# Reading the interface between a minibinder and a rhodanese domain protein

The target was a rhodanese domain-containing protein from Pseudomonadota, possibly just one domain of it: MIDEKTPQETWLQLKSDVNAILIDVRTPQEWDRIGYPDLLSLGKDVVRVSVQNIVGERNDKFVLDLKAAGIQPEQKLYFICRSGKRSLLAADLAQQAGFHNVINVTDGFEGPADQTGNTGTIAGWLAEKLPAIQPI

The starting design was a 69-residue minibinder: SEEYYRDLYEFIRRYVPVYAAYLEAKRAGLGPRSAPSVRFFAALEADGVTLEEFENLAEELMAYLDEQQ

The binder's first and third helices met a target loop bearing hydrophobic Ile54 and Val55. Around it lay the target's polar Gln29, acidic Asp32 and Glu57, and basic Arg33, Arg82, Lys85 and Arg86. All structures and outcomes here are model predictions, untested at the bench.

## 1. Tyr19 to Val

Binder Tyr19 rested against target Gln29 and Ile54. Substituting Val rendered the binder far less potent in the prediction. Val19 kept no stable contact, probably because it was too short to span the gap the ring had filled.

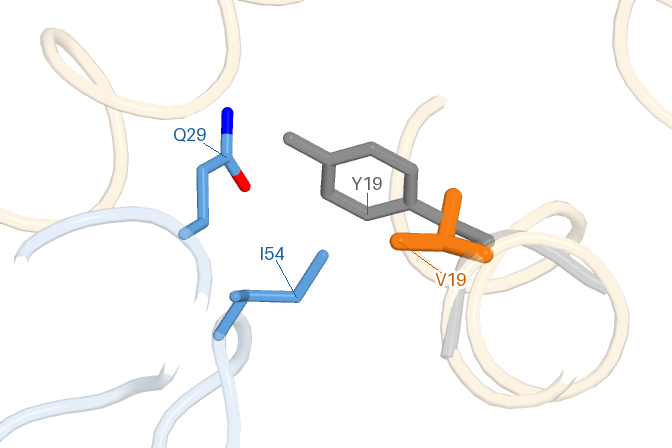
Tyr19 to Val beside target Gln29 and Ile54, with the old side chain gray, the new one orange and target residues blue. These views use one predicted model apiece and draw its polar contacts as dashes; a bond that most other predictions lack is treated as absent in the text.

## 2. Leu65 to Met

Binder Leu65, in the third helix, lay against target Val55. The predicted outcome with Met was a loss of affinity. Met65 only grazed target Val55 and Gly56, suggesting that branched Leu fitted this surface better than a flexible chain.

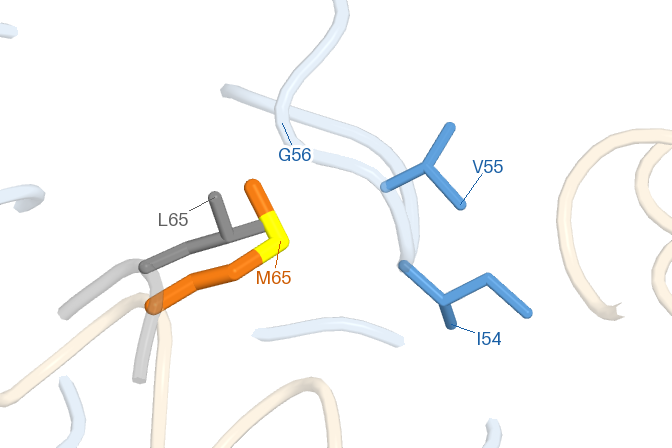
Leu65 to Met near target Ile54, Val55 and Gly56.

## 3. Ala58 to Leu, Glu59 to Gln

Binder Ala58 brushed target Ile54, while Glu59 formed a salt bridge with target Arg33. Together, the substitutions greatly weakened computed binding. Leu58 reached target Gln29 and Ile54, but Gln59 lost the salt bridge, and binder Lys26 lost target Asp32. Crowding by Leu may have shifted the binder, though neither substitution was tested alone.

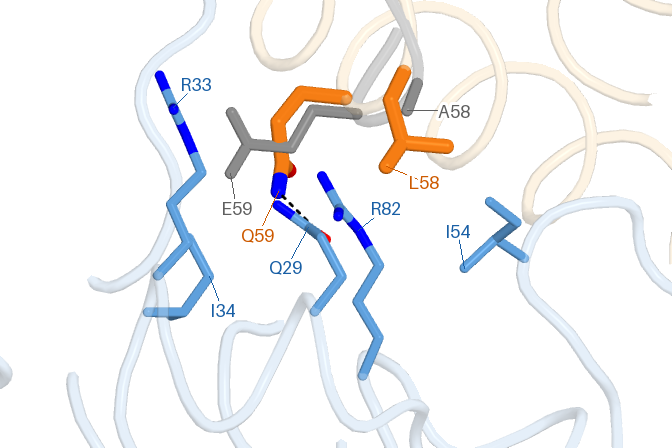
Ala58 to Leu and Glu59 to Gln near target Gln29, Arg33 and Ile54.

## 4. Glu55 to Ile

Binder Glu55 paired with target Arg33 but also sat near the like-charged target Asp32. Ile here yielded a looser predicted binder. It still touched Arg33 and gained a backbone hydrogen bond to target Gln29. The lost salt bridge may have mattered, but the contacts did not settle the cause.

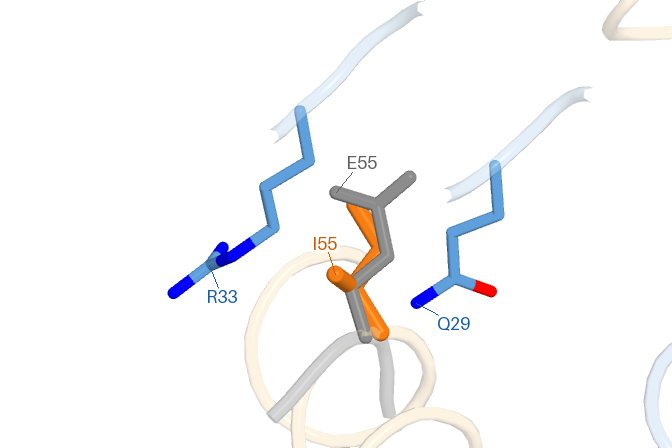
Glu55 to Ile beside target Gln29 and Arg33.

## 5. Arg13 to Asn

Binder Arg13 lay across target Val55 and formed a salt bridge with target Glu57. The Asn variant was expected to be much less able to bind. It could not be placed reliably on the target, perhaps because Asn lacked both the reach and the charge to engage Glu57.

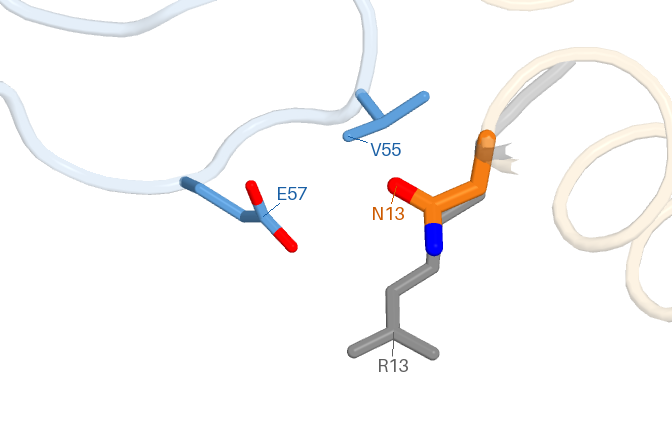
Arg13 to Asn, overlaid on the earlier pose, with target Val55 and Glu57.

## 6. Ala58 to Val

Binder Ala58 made only glancing contact with target Ile54. Val rendered the binder more potent in the model, making this the best design so far. Val58 nestled against target Gln29 and Ile54, apparently filling a small gap. The gain came even though binder Glu59 lost its salt bridge to target Arg33.

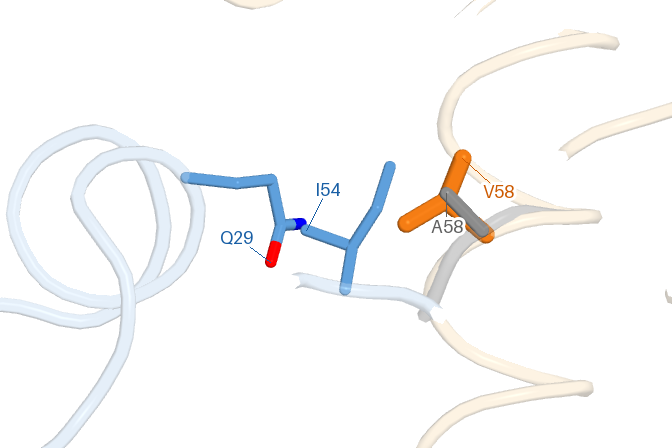
Ala58 to Val beside target Gln29 and Ile54.

## 7. Asp66 to Leu

Binder Asp66 touched target Arg82 and hydrogen-bonded to target Ser83 and, through backbone, Lys85. With Leu, the prediction was a large loss of affinity. Leu66 held no lasting contact, probably because a hydrocarbon side chain offered little to this polar, positive patch.

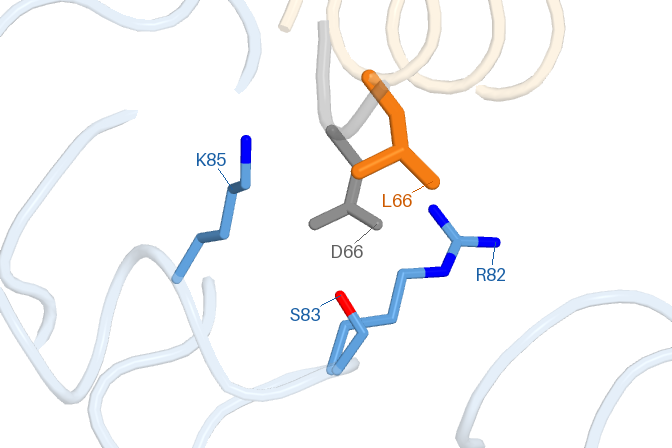
Asp66 to Leu near target Arg82, Ser83 and Lys85.

## 8. Ile12 to Val

Binder Ile12, in the first helix, sat against target Ile54 and Val55. Computed binding with Val was about unchanged, and the best design so far stood. Val12 kept both contacts, so the extra carbon of Ile seemed dispensable.

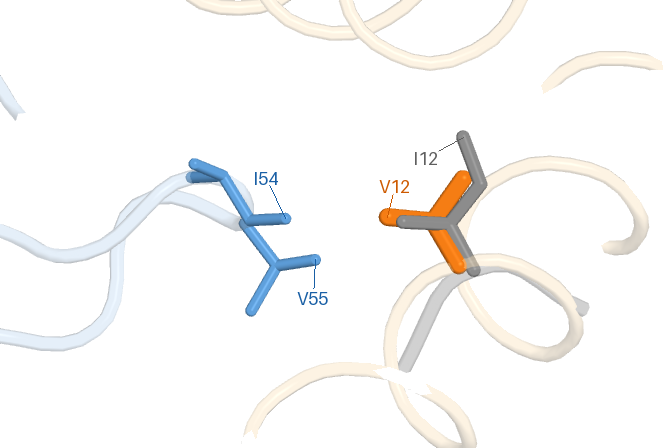
Ile12 to Val beside target Ile54 and Val55.

## 9. Arg13 to Lys

Binder Arg13 contacted target Val55 and paired with target Glu57. Lys yielded a binder predicted to be equivalent, and was not kept. It lost the Val55 contact but preserved the salt bridge. Set beside the Asn variant, this suggested that a long, positive side chain was what counted.

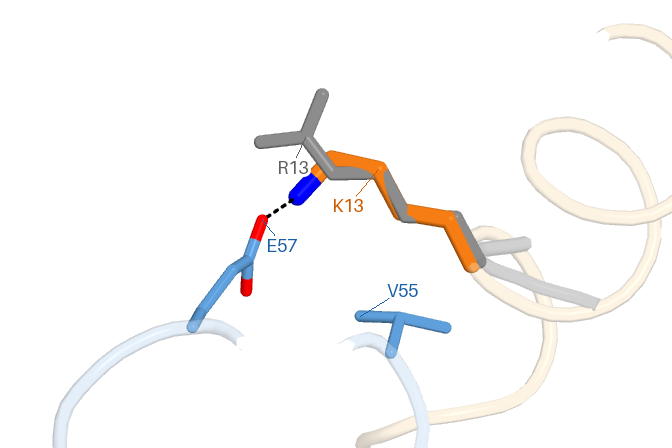
Arg13 to Lys near target Val55 and Glu57.

## 10. Tyr19 to Ile, Val58 to Leu

Binder Tyr19 and Val58 both leaned on target Gln29 and Ile54. The double variant was expected to be far less able to bind, and its placement was uncertain. Losing the ring and crowding position 58 would each fit earlier results, but their effects could not be separated.

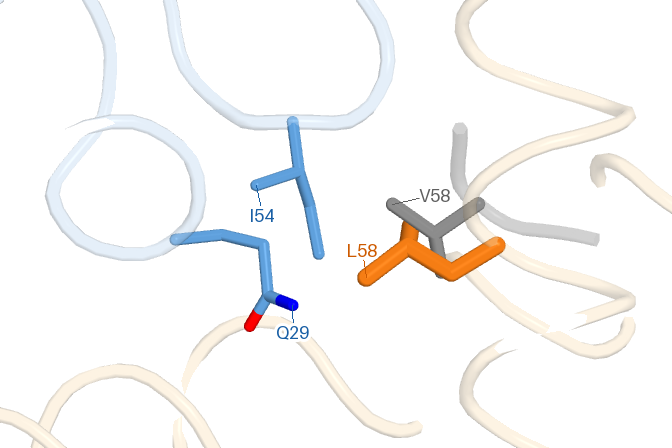
Val58 to Leu with target Gln29 and Ile54.

## 11. Glu67 to Leu

Binder Glu67 just skimmed target Lys85. Leu left the binder neither more nor less potent in the model, and was not retained. Leu67 met target Val55 and Gly56 and made a backbone hydrogen bond to target Arg86. Meanwhile, binder Asp66 lost target Arg82 and Ser83, so gains and losses may have cancelled.

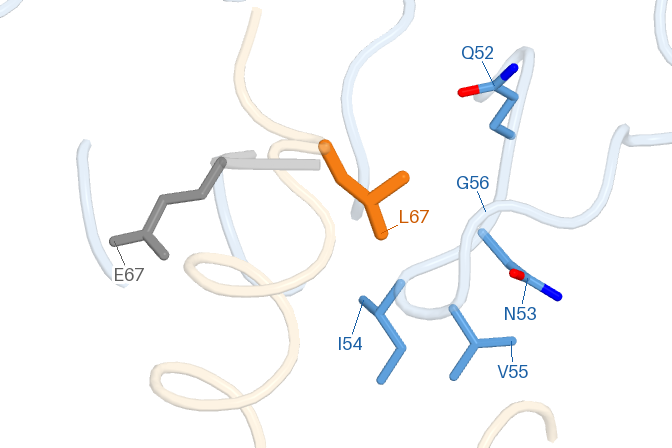
Glu67 to Leu, with the old binder overlaid on the new pose, near target Ile54, Val55 and Gly56.

## 12. Lys26 to Ile, Arg27 to Met

Binder Lys26 formed a salt bridge with target Asp32, and Arg27 grazed target Pro28. The predicted result was a steep loss of affinity. Ile26 scarcely reached Asp32, and Met27 only brushed target Pro28 and Trp31. The broken salt bridge was a plausible cause, though it was not isolated.

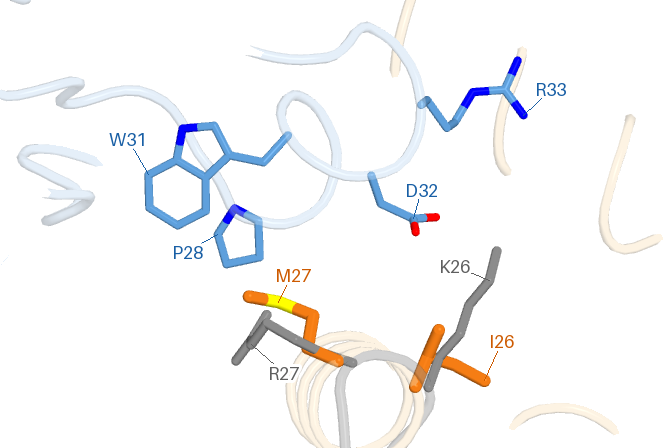
Lys26 to Ile and Arg27 to Met near target Pro28, Trp31 and Asp32.

## 13. Leu23 to Val, Met62 to Ala, Ala63 to Val, Asp66 to Phe

Binder Leu23 touched target Pro28, Gln29 and Asp32, while Met62 covered target Thr27, Glu30 and Ile54. Binder Ala63 grazed target Arg82, and Asp66 engaged target Arg82, Ser83 and Lys85. Computed binding weakened relative to the best design so far.

Val23 and Val63 kept their predecessors' contacts, Ala62 gave up Met's, and Phe66 lay against target Gly56 and Arg86. Lost bulk at 62 and lost hydrogen bonds at 66 could both have contributed.

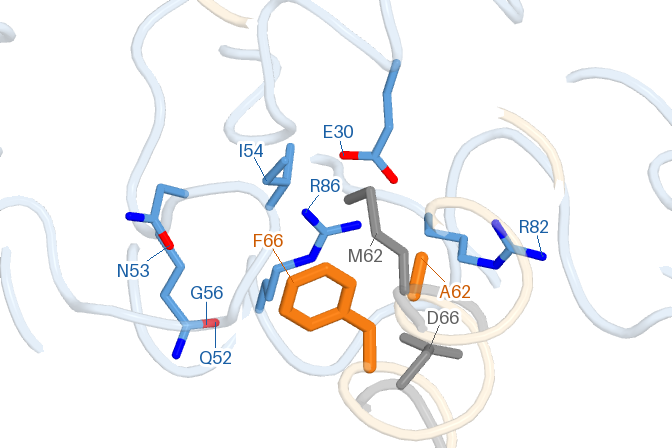
Met62 to Ala and Asp66 to Phe near target Glu30, Ile54, Gly56, Arg82 and Arg86.

## 14. Tyr19 to Met

Binder Tyr19 bridged target Gln29 and Ile54. Met yielded a much looser predicted binder, with no dependable placement. Since Val had also fared poorly, as had Ile in a pair, hydrophobicity alone seemed insufficient. The broad, rigid ring probably mattered.

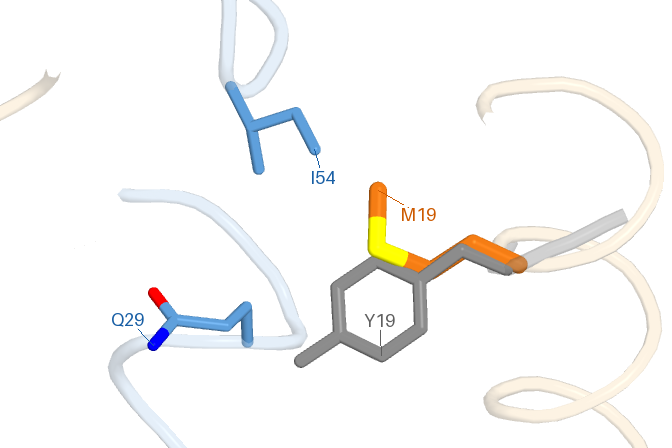
Tyr19 to Met, overlaid on the earlier pose, with target Gln29 and Ile54.

## 15. Arg27 to Ala, Ala63 to Arg

Binder Arg27 lightly touched target Pro28, as Ala63 did target Arg82. This variant was expected to be better able to bind, and became the best design so far. Ala27 made no consistent contact, while Arg63 lay against Arg82 despite their like charges.

That added contact may have helped. So may removing Arg27, which approached target Arg48 in several models. Neither substitution could claim sole credit.

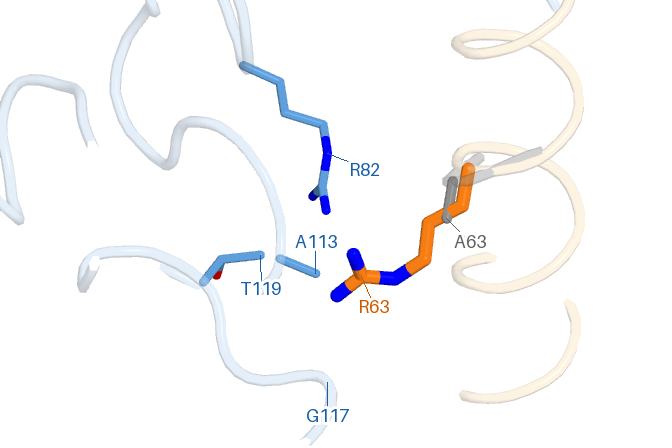
Ala63 to Arg near target Arg82, Ala113, Gly117 and Thr119.

## 16. Ile12 to Val

Binder Ile12 still adjoined target Ile54 and Val55. In this newer background, Val left predicted potency about the same and was not adopted. Both contacts survived, again suggesting that either branched side chain fitted.

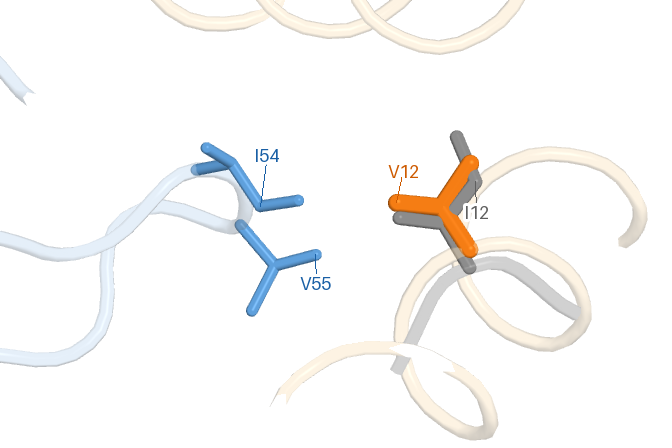
Ile12 to Val against target Ile54 and Val55.

## 17. Asp7 to Arg, Ile12 to Val, Glu55 to Pro, Met62 to Ile

Binder Asp7 had no regular target partner, and Ile12 touched target Ile54 and Val55. Binder Glu55 paired with target Arg33 near Asp32, while Met62 met target Thr27, Glu30 and Ile54. The predicted outcome was a gain of affinity, and all four substitutions were kept.

Arg7 also lacked a partner, Val12 retained its contacts, and Ile62 held Glu30 and Ile54. Pro55 touched Arg33 and made a backbone hydrogen bond to target Gln29. Binder Tyr19 gained a hydrogen bond to Gln29, and Asp66 traded its bond to target Ser83 for a salt bridge with target Arg86. Ile55 had made similar contacts with a poorer result, so contacts alone did not explain the gain.

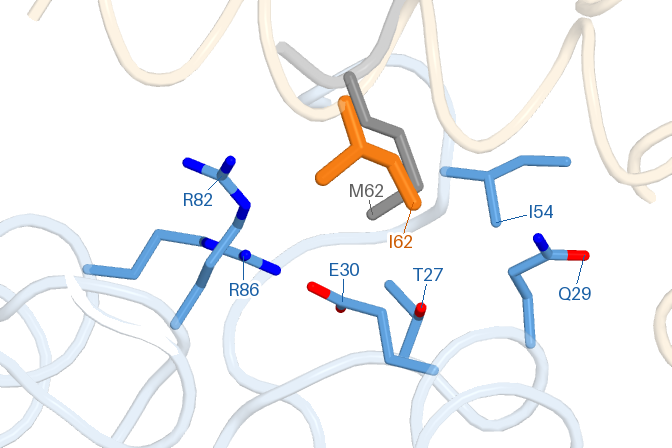
Met62 to Ile near target Thr27, Glu30 and Ile54.

## What this target wants from a binder

The best design overall came from variant 17: SEEYYRRLYEFVRRYVPVYAAYLEAKAAGLGPRSAPSVRFFAALEADGVTLEEFPNLVEELIRYLDEQQ

It carried Arg7, Val12, Ala27, Pro55, Val58, Ile62 and Arg63, and was predicted to bind far better than the start, with a confidently modelled interface.

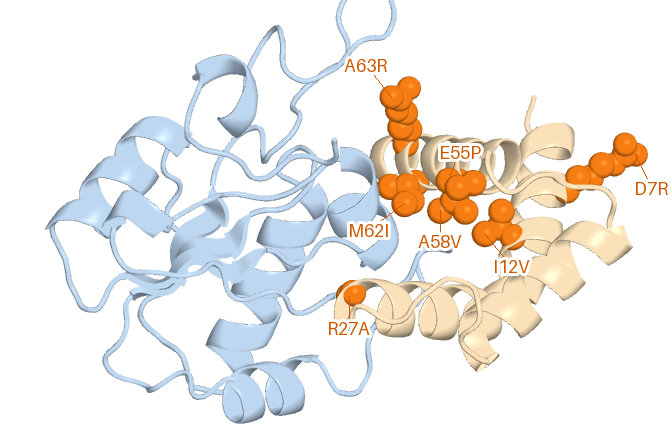
The final complex, with the target pale blue, the binder pale orange and side chains changed from the start as orange spheres.

The predictions favored a snug hydrophobic cradle for target Ile54 and Val55, built from binder Tyr9, Val12, Val16, Val58, Leu61, Ile62 and Leu65. Position 12 accepted Ile or Val, 58 preferred Val to Ala, and 65 preferred Leu to Met. Beside target Gln29, position 19 favored its Tyr ring.

At the rim, the models favored complementary charges: binder Arg or Lys at 13 for target Glu57, Asp66 for the target's Arg82, Lys85 and Arg86 patch, and probably Lys26 for target Asp32. Salt bridges to target Arg33 seemed more negotiable.

The predictions argued against aliphatic replacements for binder Tyr19, a short neutral residue at 13, hydrophobic residues at 66 and Ile at 55. Leu58 also looked unfavorable, although it was only tried alongside other substitutions.